The target is a DUF3168 domain-containing protein from unclassified Caudoviricetes.

Target sequence: MYGPIFIGAVREVFPQGGNPVIDVWDTTPPKDWVVSADPARARGFVLFQDVGGVPTYFTEGNMAEQSNARLQITLWASTPQLRYTWSRALMKHLAKHPQFEPLDSPQSLHDTNTELYGARFDVSCWYDAD

Starting minibinder sequence: SIKRLIEKLIKLGGIMIIDDEEELKKAIKILSSPNAEEVYSDDPDVIKAVIYEYDGKRYKVEIVDLGTKTYIMGVEI

Modelled complex:
Amino acid sequence: MYGPIFIGAVREVFPQGGNPVIDVWDTTPPKDWVVSADPARARGFVLFQDVGGVPTYFTEGNMAEQSNARLQITLWASTPQLRYTWSRALMKHLAKHPQFEPLDSPQSLHDTNTELYGARFDVSCWYDAD
Amino acid sequence: SIKRLIEKLIKLGGIMIIDDEEELKKAIKILSSPNAEEVYSDDPDVIKAVIYEYDGKRYKVEIVDLGTKTYIMGVEI
Repeated sequence: MYGPIFIGAVREVFPQGGNPVIDVWDTTPPKDWVVSADPARARGFVLFQDVGGVPTYFTEGNMAEQSNARLQITLWASTPQLRYTWSRALMKHLAKHPQFEPLDSPQSLHDTNTELYGARFDVSCWYDAD
Repeated sequence: SIKRLIEKLIKLGGIMIIDDEEELKKAIKILSSPNAEEVYSDDPDVIKAVIYEYDGKRYKVEIVDLGTKTYIMGVEI
């Protein structure tokens, strides 16, 4: 399953109980999510959504099946500077992670309802078929 | 020009892929502008970092080599 693998990779960059506190959800955040009013605890969240993938195949000399997912990642933060800092850290980690490869440059987003700043990019994820 | 590069970076959220060696050479040349101050980075993946001042704003721009891909990354500071 790609979900637990991706969530685990995010936690390596932004540990639970760490600084900053970053939530991770499949596709959408909870309806009641709000950014912290405490400036020392600036928060954001990461969304991931499967938007496709490449066909699976066997590697030479290995009979284990691999599956692929193309994940659309969207990172939201309360300021453009936090968006940059956090997306840089996440992309650097994913680029070095053996199961991930960032595929494109992020698209910058701004949600005027929440005043959050977003970075959206796609990653390839290879995982063992379950 | 470095100004156009920064404008493009801001549109992309501060991170842009360098697809080939010719783009990398062009990026290095742009960041070697006399108006850009080369700065130290303690990040081993950063191969070049500069600060550039334009229109009363300061920007930090980096070339970041992550093995499989190379990126230009930048932000207003």

All structures and changes in binding described here are computed predictions, not laboratory measurements.

## Step 1: Position 62

Glu62→His replaces a binder strand residue that forms a salt bridge with target Arg88. The variant ranks far lower than the starting sequence, which remains the working design. No reliable complex is predicted, probably because a largely neutral histidine cannot balance the arginine's charge.

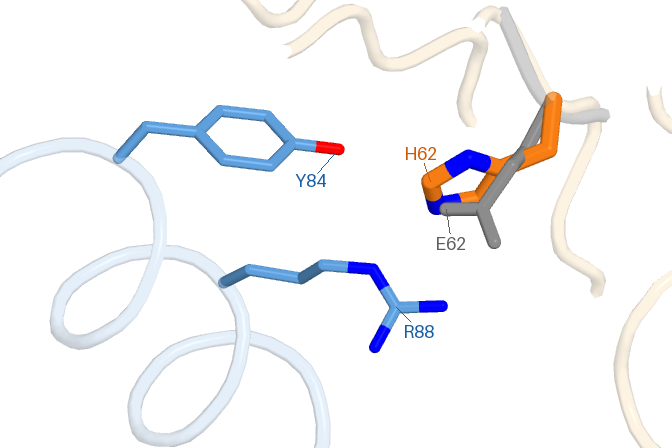
Glu62→His overlaid on the earlier pose, with the old side chain in gray, the new one in orange, and target Tyr84 and Arg88 in blue. These views use one predicted model apiece and draw its polar contacts as dashes; the text goes by what most predictions agree on, which may be fewer bonds.

## Step 2: Positions 15, 17 and 74

Ile15→Pro, Ile17→Phe and Gly74→Ala come together. Ile15 rests against target Ser87, Arg88, Met91 and Pro106, while Gly74 grazes target Tyr84. Ile17 contacts target Asp104 and Ser105, hydrogen-bonding to the latter through its backbone. The set is computed to be unfavorable and is dropped. Its placement is uncertain; proline may disturb the first strand, but the effects cannot be separated.

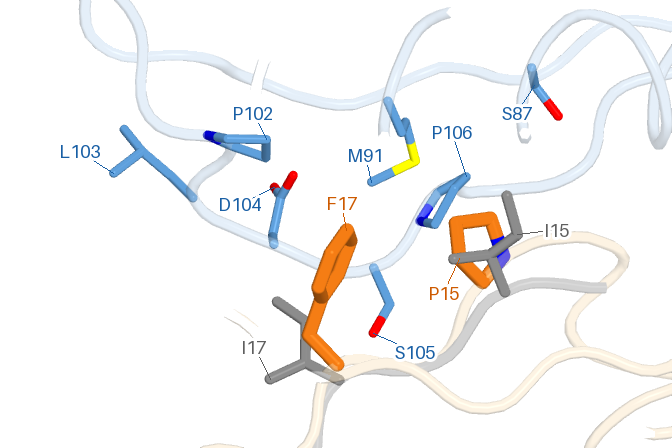
Ile15→Pro and Ile17→Phe on the earlier pose, near target Ser87, Met91 and Pro102 to Pro106.

## Step 3: Position 73

Met73→Asp alters a strand residue lying against target Tyr84 and Arg88. The replacement is predicted to be severely damaging. No convincing arrangement emerges, suggesting that a short, charged side chain cannot replace methionine's nonpolar packing, even near an arginine.

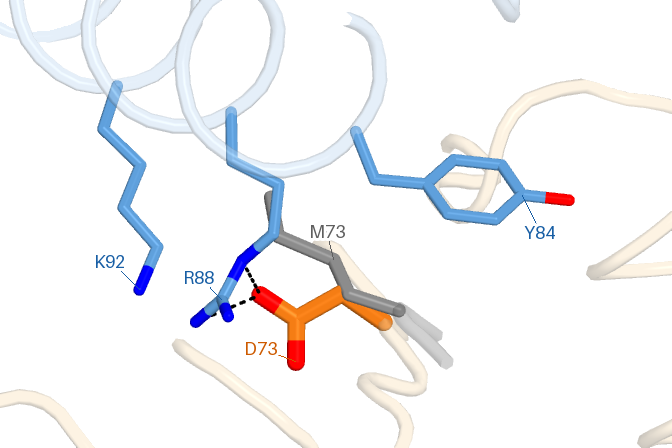
Met73→Asp beside target Tyr84, Arg88 and Lys92.

## Step 4: Position 46

Val46→Ala trims a loop residue that only brushes target Arg88. The variant ranks higher and becomes the working design. Ala46 makes no persistent target contact, but binder Met73 now also reaches target Lys92. The smaller residue may let the neighboring surface settle against the target helix.

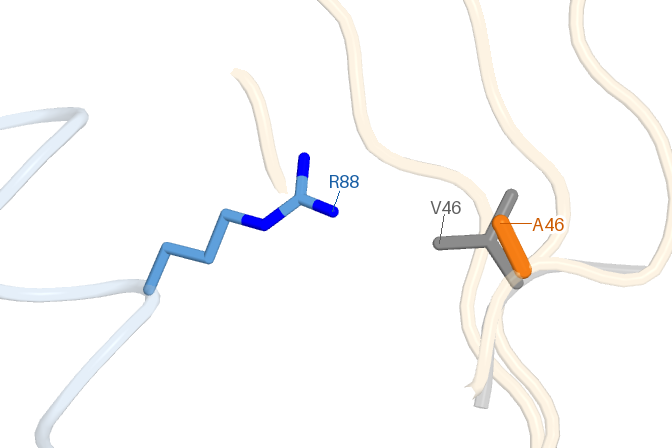
Val46→Ala near target Arg88.

## Step 5: Positions 69, 71 and 75

This step combines Lys69→Ile, Tyr71→Phe and Val75→Ile. Lys69 touches target Ala95 and Glu101, forms a salt bridge with that glutamate, and hydrogen-bonds to the backbone of target Pro102. On the fourth strand, Tyr71 meets target Met91 and Val75 meets target Tyr84. The combination is predicted to be highly advantageous and joins Ala46 in the working design.

Ile69 only skims target Ala95 and Pro102, so the lysine's polar contacts appear dispensable here. Phe71 covers target Met91 and Ala95, Ile75 stays against Tyr84, and binder Leu66 gains contact with target Lys96. A closer nonpolar fit along the helix is plausible, although no single replacement can be credited.

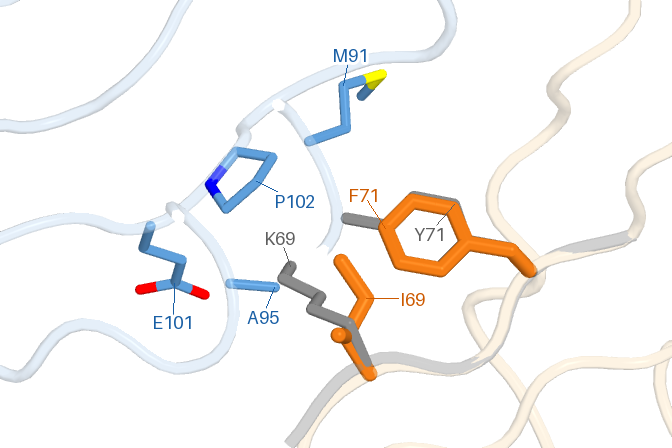
Lys69→Ile and Tyr71→Phe with target Met91, Ala95, Glu101 and Pro102.

## Step 6: Positions 15, 71 and 76

The replacements are Ile15→Val, Phe71→Tyr and Glu76→Asp. Ile15 now sits among target Tyr84, Ser87, Arg88, Met91 and Pro106. Phe71 contacts target Met91 and Ala95, and Glu76 just reaches target Gln81. The variant ranks much lower and is discarded. It has no dependable pose, perhaps because valine fills less space and the restored hydroxyl suits a nonpolar patch poorly.

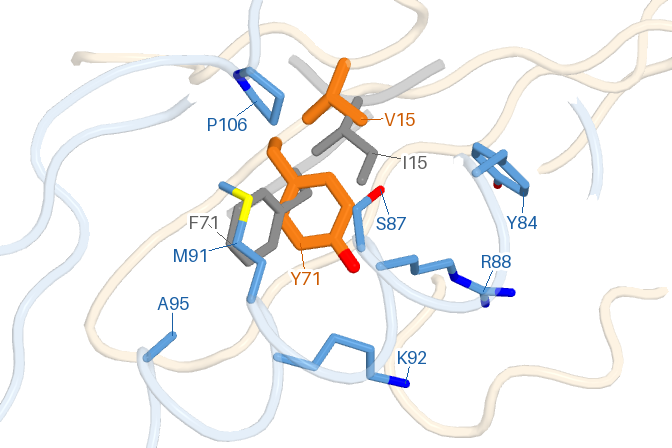
Ile15→Val and Phe71→Tyr with target residues including Tyr84, Met91, Ala95 and Pro106.

## Step 7: Position 15

Ile15→Pro is now made alone, where isoleucine spans the target helix and Pro106. The result is computed to be strongly unfavorable. Proline retains only target Arg88 and Met91. Binder Ile17 trades packing with target Ser105 for Met91, and Phe71 trades target Ala95 for Lys92. Binder Val64 loses Lys92, while the Gly13 backbone gains a hydrogen bond to target Ser87. Proline's compact ring and missing amide hydrogen probably reduce packing and distort the strand.

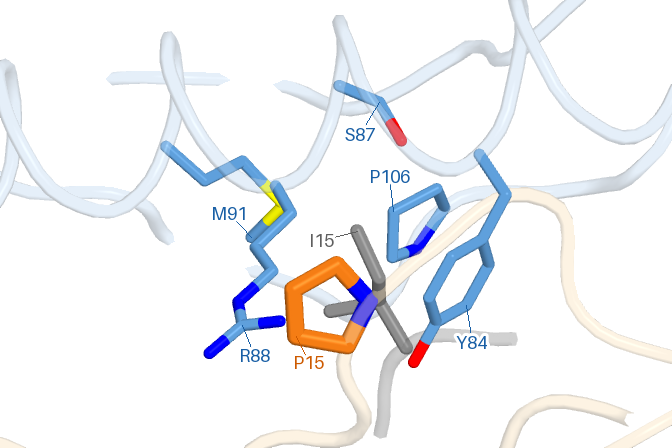
Ile15→Pro among target Tyr84, Ser87, Arg88, Met91 and Pro106.

## Step 8: Position 68

Thr68→Tyr enlarges a loop residue in marginal contact with target Ala95. It ranks far below the working design. The binder cannot be placed reliably, and threonine's slight contact does not explain so large an effect.

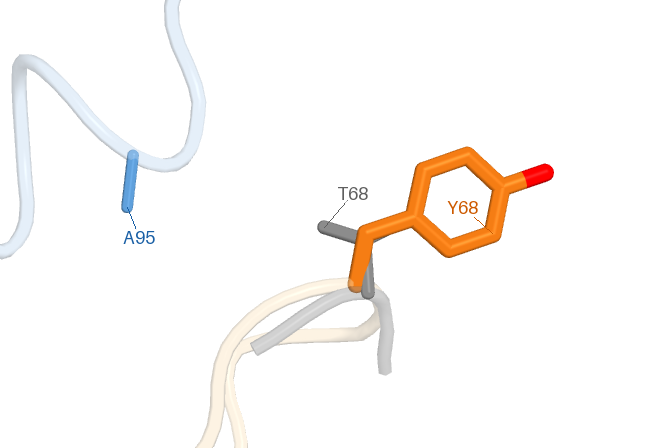
Thr68→Tyr on the earlier pose, near target Ala95.

## Step 9: Position 15

Ile15→Phe puts an aromatic ring where isoleucine contacts target Tyr84, Ser87, Arg88, Met91 and Pro106. This is predicted to be very damaging, and the complex is poorly defined. Hydrophobicity alone seems insufficient, as the site probably also selects for size and shape.

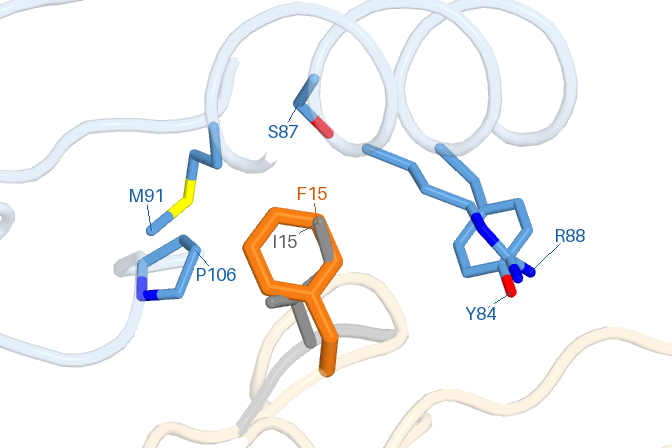
Ile15→Phe among target Tyr84, Ser87, Arg88, Met91 and Pro106.

## Step 10: Positions 13, 73 and 74

Gly13→Ile accompanies Met73→Glu and Gly74→Leu. Gly13 lightly touches target Arg83, Tyr84 and Ser108; Met73 lies across target Tyr84, Arg88 and Lys92; and the Gly74 backbone hydrogen-bonds to Tyr84. Together they rank far lower.

Ile13 contacts target Arg83, Tyr84, Pro106, Ser108 and Ala119, Glu73 forms a salt bridge with Lys92, and Leu74 keeps the backbone bond. Binder Ile69 and Phe71 gain packing with target Ala95 and Lys92, respectively. However, methionine's packing and the Glu62 bridge to Arg88 disappear, as does the packing of Ile15 with target Ser87 and of binder Asp45 with Lys92. These central losses apparently outweigh the additions.

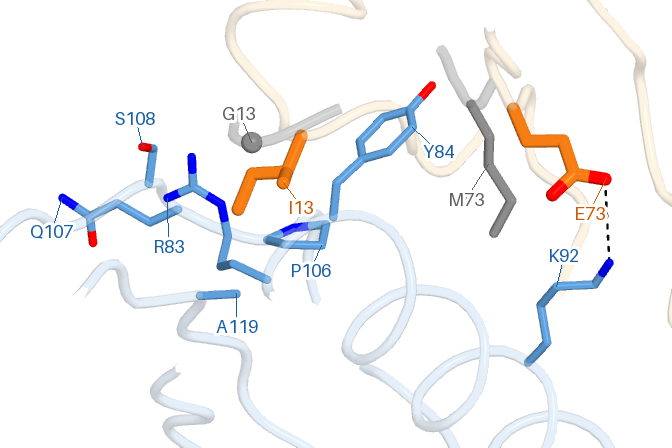
Gly13→Ile and Met73→Glu with target residues including Arg83, Tyr84, Lys92 and Ser108.

## Step 11: Position 43

Asp43→Asn neutralizes a loop residue that forms salt bridges with target Arg88 and Lys92. The replacement is computed to be highly unfavorable. Asn43 has no lasting target contact, and the binder adopts a different pose. Because the side chains are similar in size, the lost charge is the likely cause.

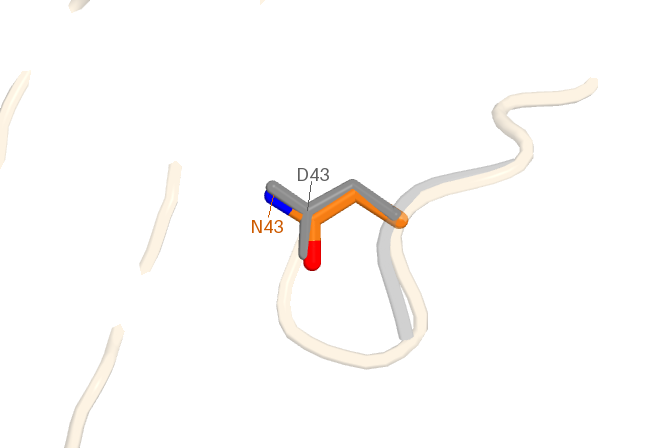
Asp43→Asn with the old binder laid onto the new pose and no target residue close enough to draw.

## Step 12: Positions 11, 74 and 76

Lys11→Ser, Gly74→Arg and Glu76→His are combined. Lys11, in the first helix, grazes target Ser108; Gly74 bonds through its backbone to target Tyr84; and Glu76 brushes target Gln81. The variant ranks much lower, with no trustworthy placement. Arginine might crowd the interface or repel the basic target helix, though its effect is not isolated.

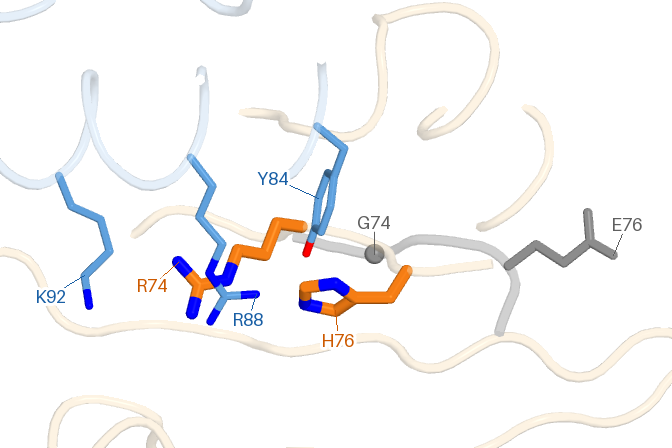
Gly74→Arg and Glu76→His on the earlier pose, with target Tyr84, Arg88 and Lys92.

## Step 13: Positions 43, 66 and 76

Asp43→Asn returns alongside Leu66→Met and Glu76→Gln. Asp43 pairs with target Arg88 and Lys92, Leu66 leans on target Lys92 and Lys96, and Glu76 skims target Gln81. The set is predicted to be severely damaging. No clear pose results, and step 11 suggests that neutralizing Asp43 could be enough to account for the decline.

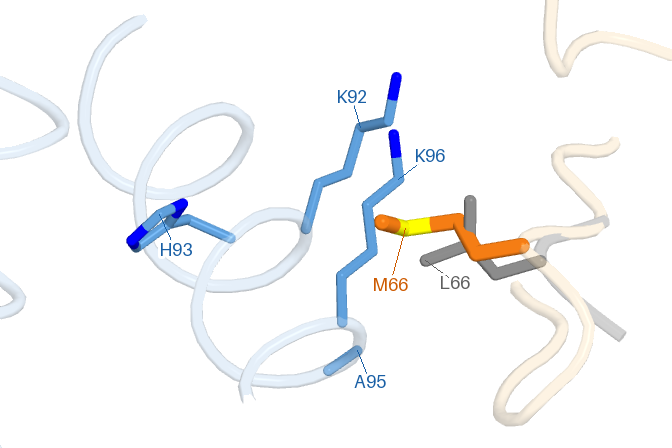
Leu66→Met on the earlier pose, beside target Lys92, His93, Ala95 and Lys96.

## Step 14: Positions 12, 15 and 75

Leu12→Val, Ile15→Val and Ile75→Val each shorten a side chain. Leu12 lightly contacts target Ser105, Pro106 and Ser108, Ile15 lies between the target helix and Pro106, and Ile75 meets target Tyr84. This combination ranks far lower and leaves the binding mode uncertain. Small losses of nonpolar surface may add up.

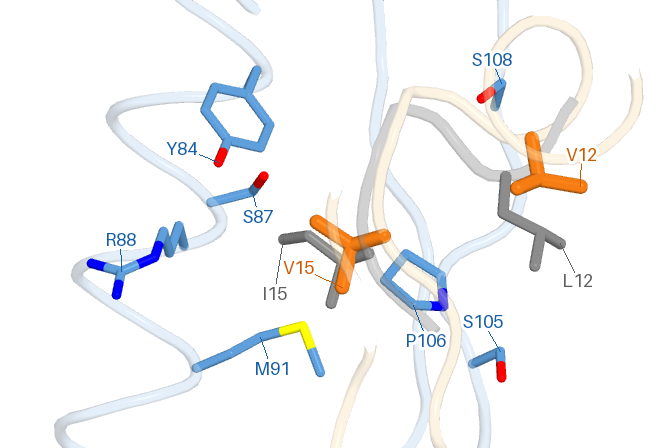
Leu12→Val and Ile15→Val with target residues including Tyr84, Met91, Pro106 and Ser108.

## Step 15: Position 75

Ile75→Thr changes a strand residue resting on target Tyr84. It is computed to be strongly unfavorable, and no reliable complex emerges. Threonine keeps the β-branching but is smaller and polar, so the tyrosine ring probably needs a hydrocarbon partner.

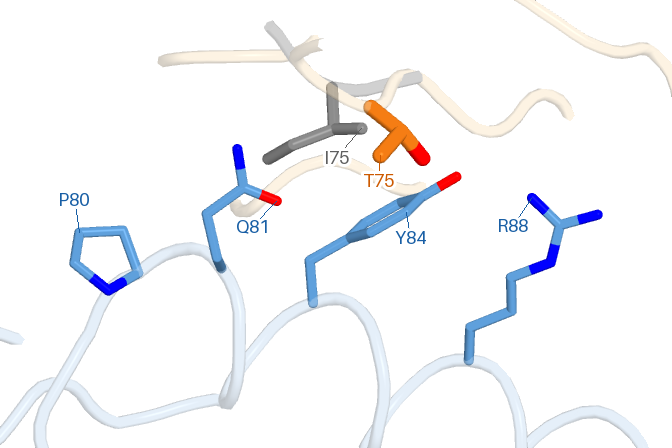
Ile75→Thr on the earlier pose, near target Pro80, Gln81, Tyr84 and Arg88.

## Step 16: Positions 66, 69 and 75

The step introduces Leu66→Tyr, Ile69→Asp and Ile75→Glu. Leu66 contacts target Lys92 and Lys96, Ile69 grazes target Ala95 and Pro102, and Ile75 covers target Tyr84. A much lower ranking follows, without a credible pose. A charge at position 75 may spoil packing against the ring, although the other replacements could contribute.

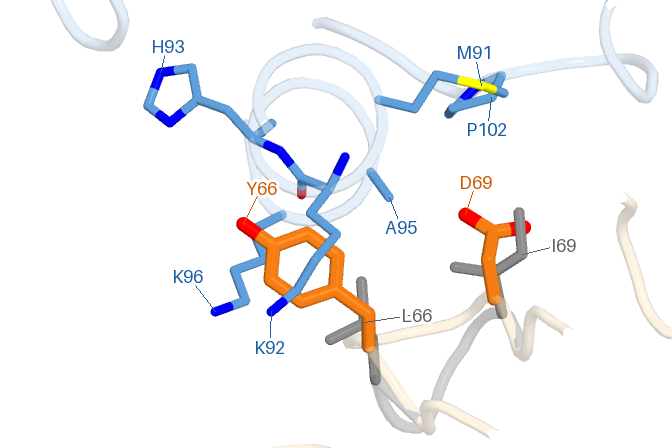
Leu66→Tyr and Ile69→Asp on the earlier pose, with target residues including Lys92, Ala95, Lys96 and Pro102.

## Step 17: Position 73

Met73→Ile exchanges the side chain spanning target Tyr84, Arg88 and Lys92 for another nonpolar one. The replacement is predicted to be very damaging. The interface is unresolved, possibly because branched isoleucine lacks methionine's reach and flexibility.

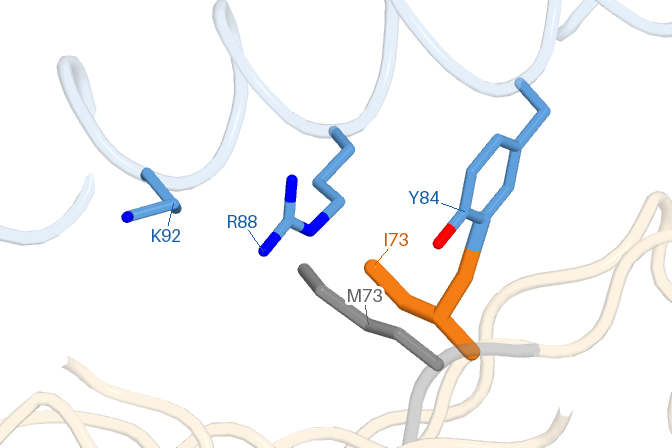
Met73→Ile beside target Tyr84, Arg88 and Lys92.

## Step 18: Positions 66, 73 and 76

Leu66→Trp, Met73→Gln and Glu76→Ser come together. Leu66 lies against target Lys92 and Lys96, Met73 against target Tyr84, Arg88 and Lys92, and Glu76 at the edge of target Gln81. The variant ranks far lower and is not kept. Its placement is unreliable; tryptophan's bulk or glutamine's polarity could be responsible.

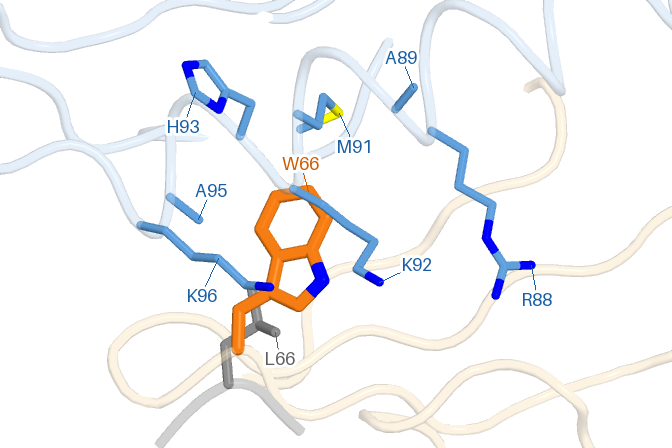
Leu66→Trp on the earlier pose, with target residues including Met91, Lys92, Ala95 and Lys96.

## What the predictions favor

The best design is that of step 5, which carries Val46→Ala, Lys69→Ile, Tyr71→Phe and Val75→Ile. It ranks far above the start, and its interface is predicted with confidence.

Final sequence: SIKRLIEKLIKLGGIMIIDDEEELKKAIKILSSPNAEEVYSDDPDAIKAVIYEYDGKRYKVEIVDLGTITFIMGIEI

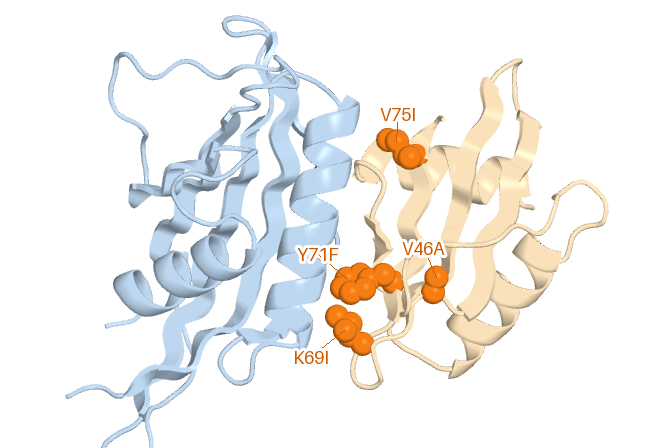
The final complex, with the target in pale blue, the binder in pale orange and side chains that differ from the start as orange spheres.

The predictions favor a closely fitted nonpolar sheet against the target helix, bordered by acidic residues. On the binder, they prefer isoleucine at 15 between the helix and target Pro106, flexible methionine at 73 across target Tyr84, Arg88 and Lys92, and isoleucine at 75 against Tyr84. Binder Phe71 covers target Met91 and Ala95, and binder Val64 and Leu66 meet Lys92, though their individual contributions are untested. The backbones of Ile17 and Gly74 hydrogen-bond to target Ser105 and Tyr84, respectively.

Carboxylates are favored at binder positions 43 and 62, which together with Asp45 engage target Arg88, Lys92 and Lys96. Nearby, alanine is preferred to valine at 46. The predictions argue against neutralizing Asp43 or Glu62, placing proline or phenylalanine at 15, polar residues at 73 or 75, isoleucine at 73, or tyrosine at 68.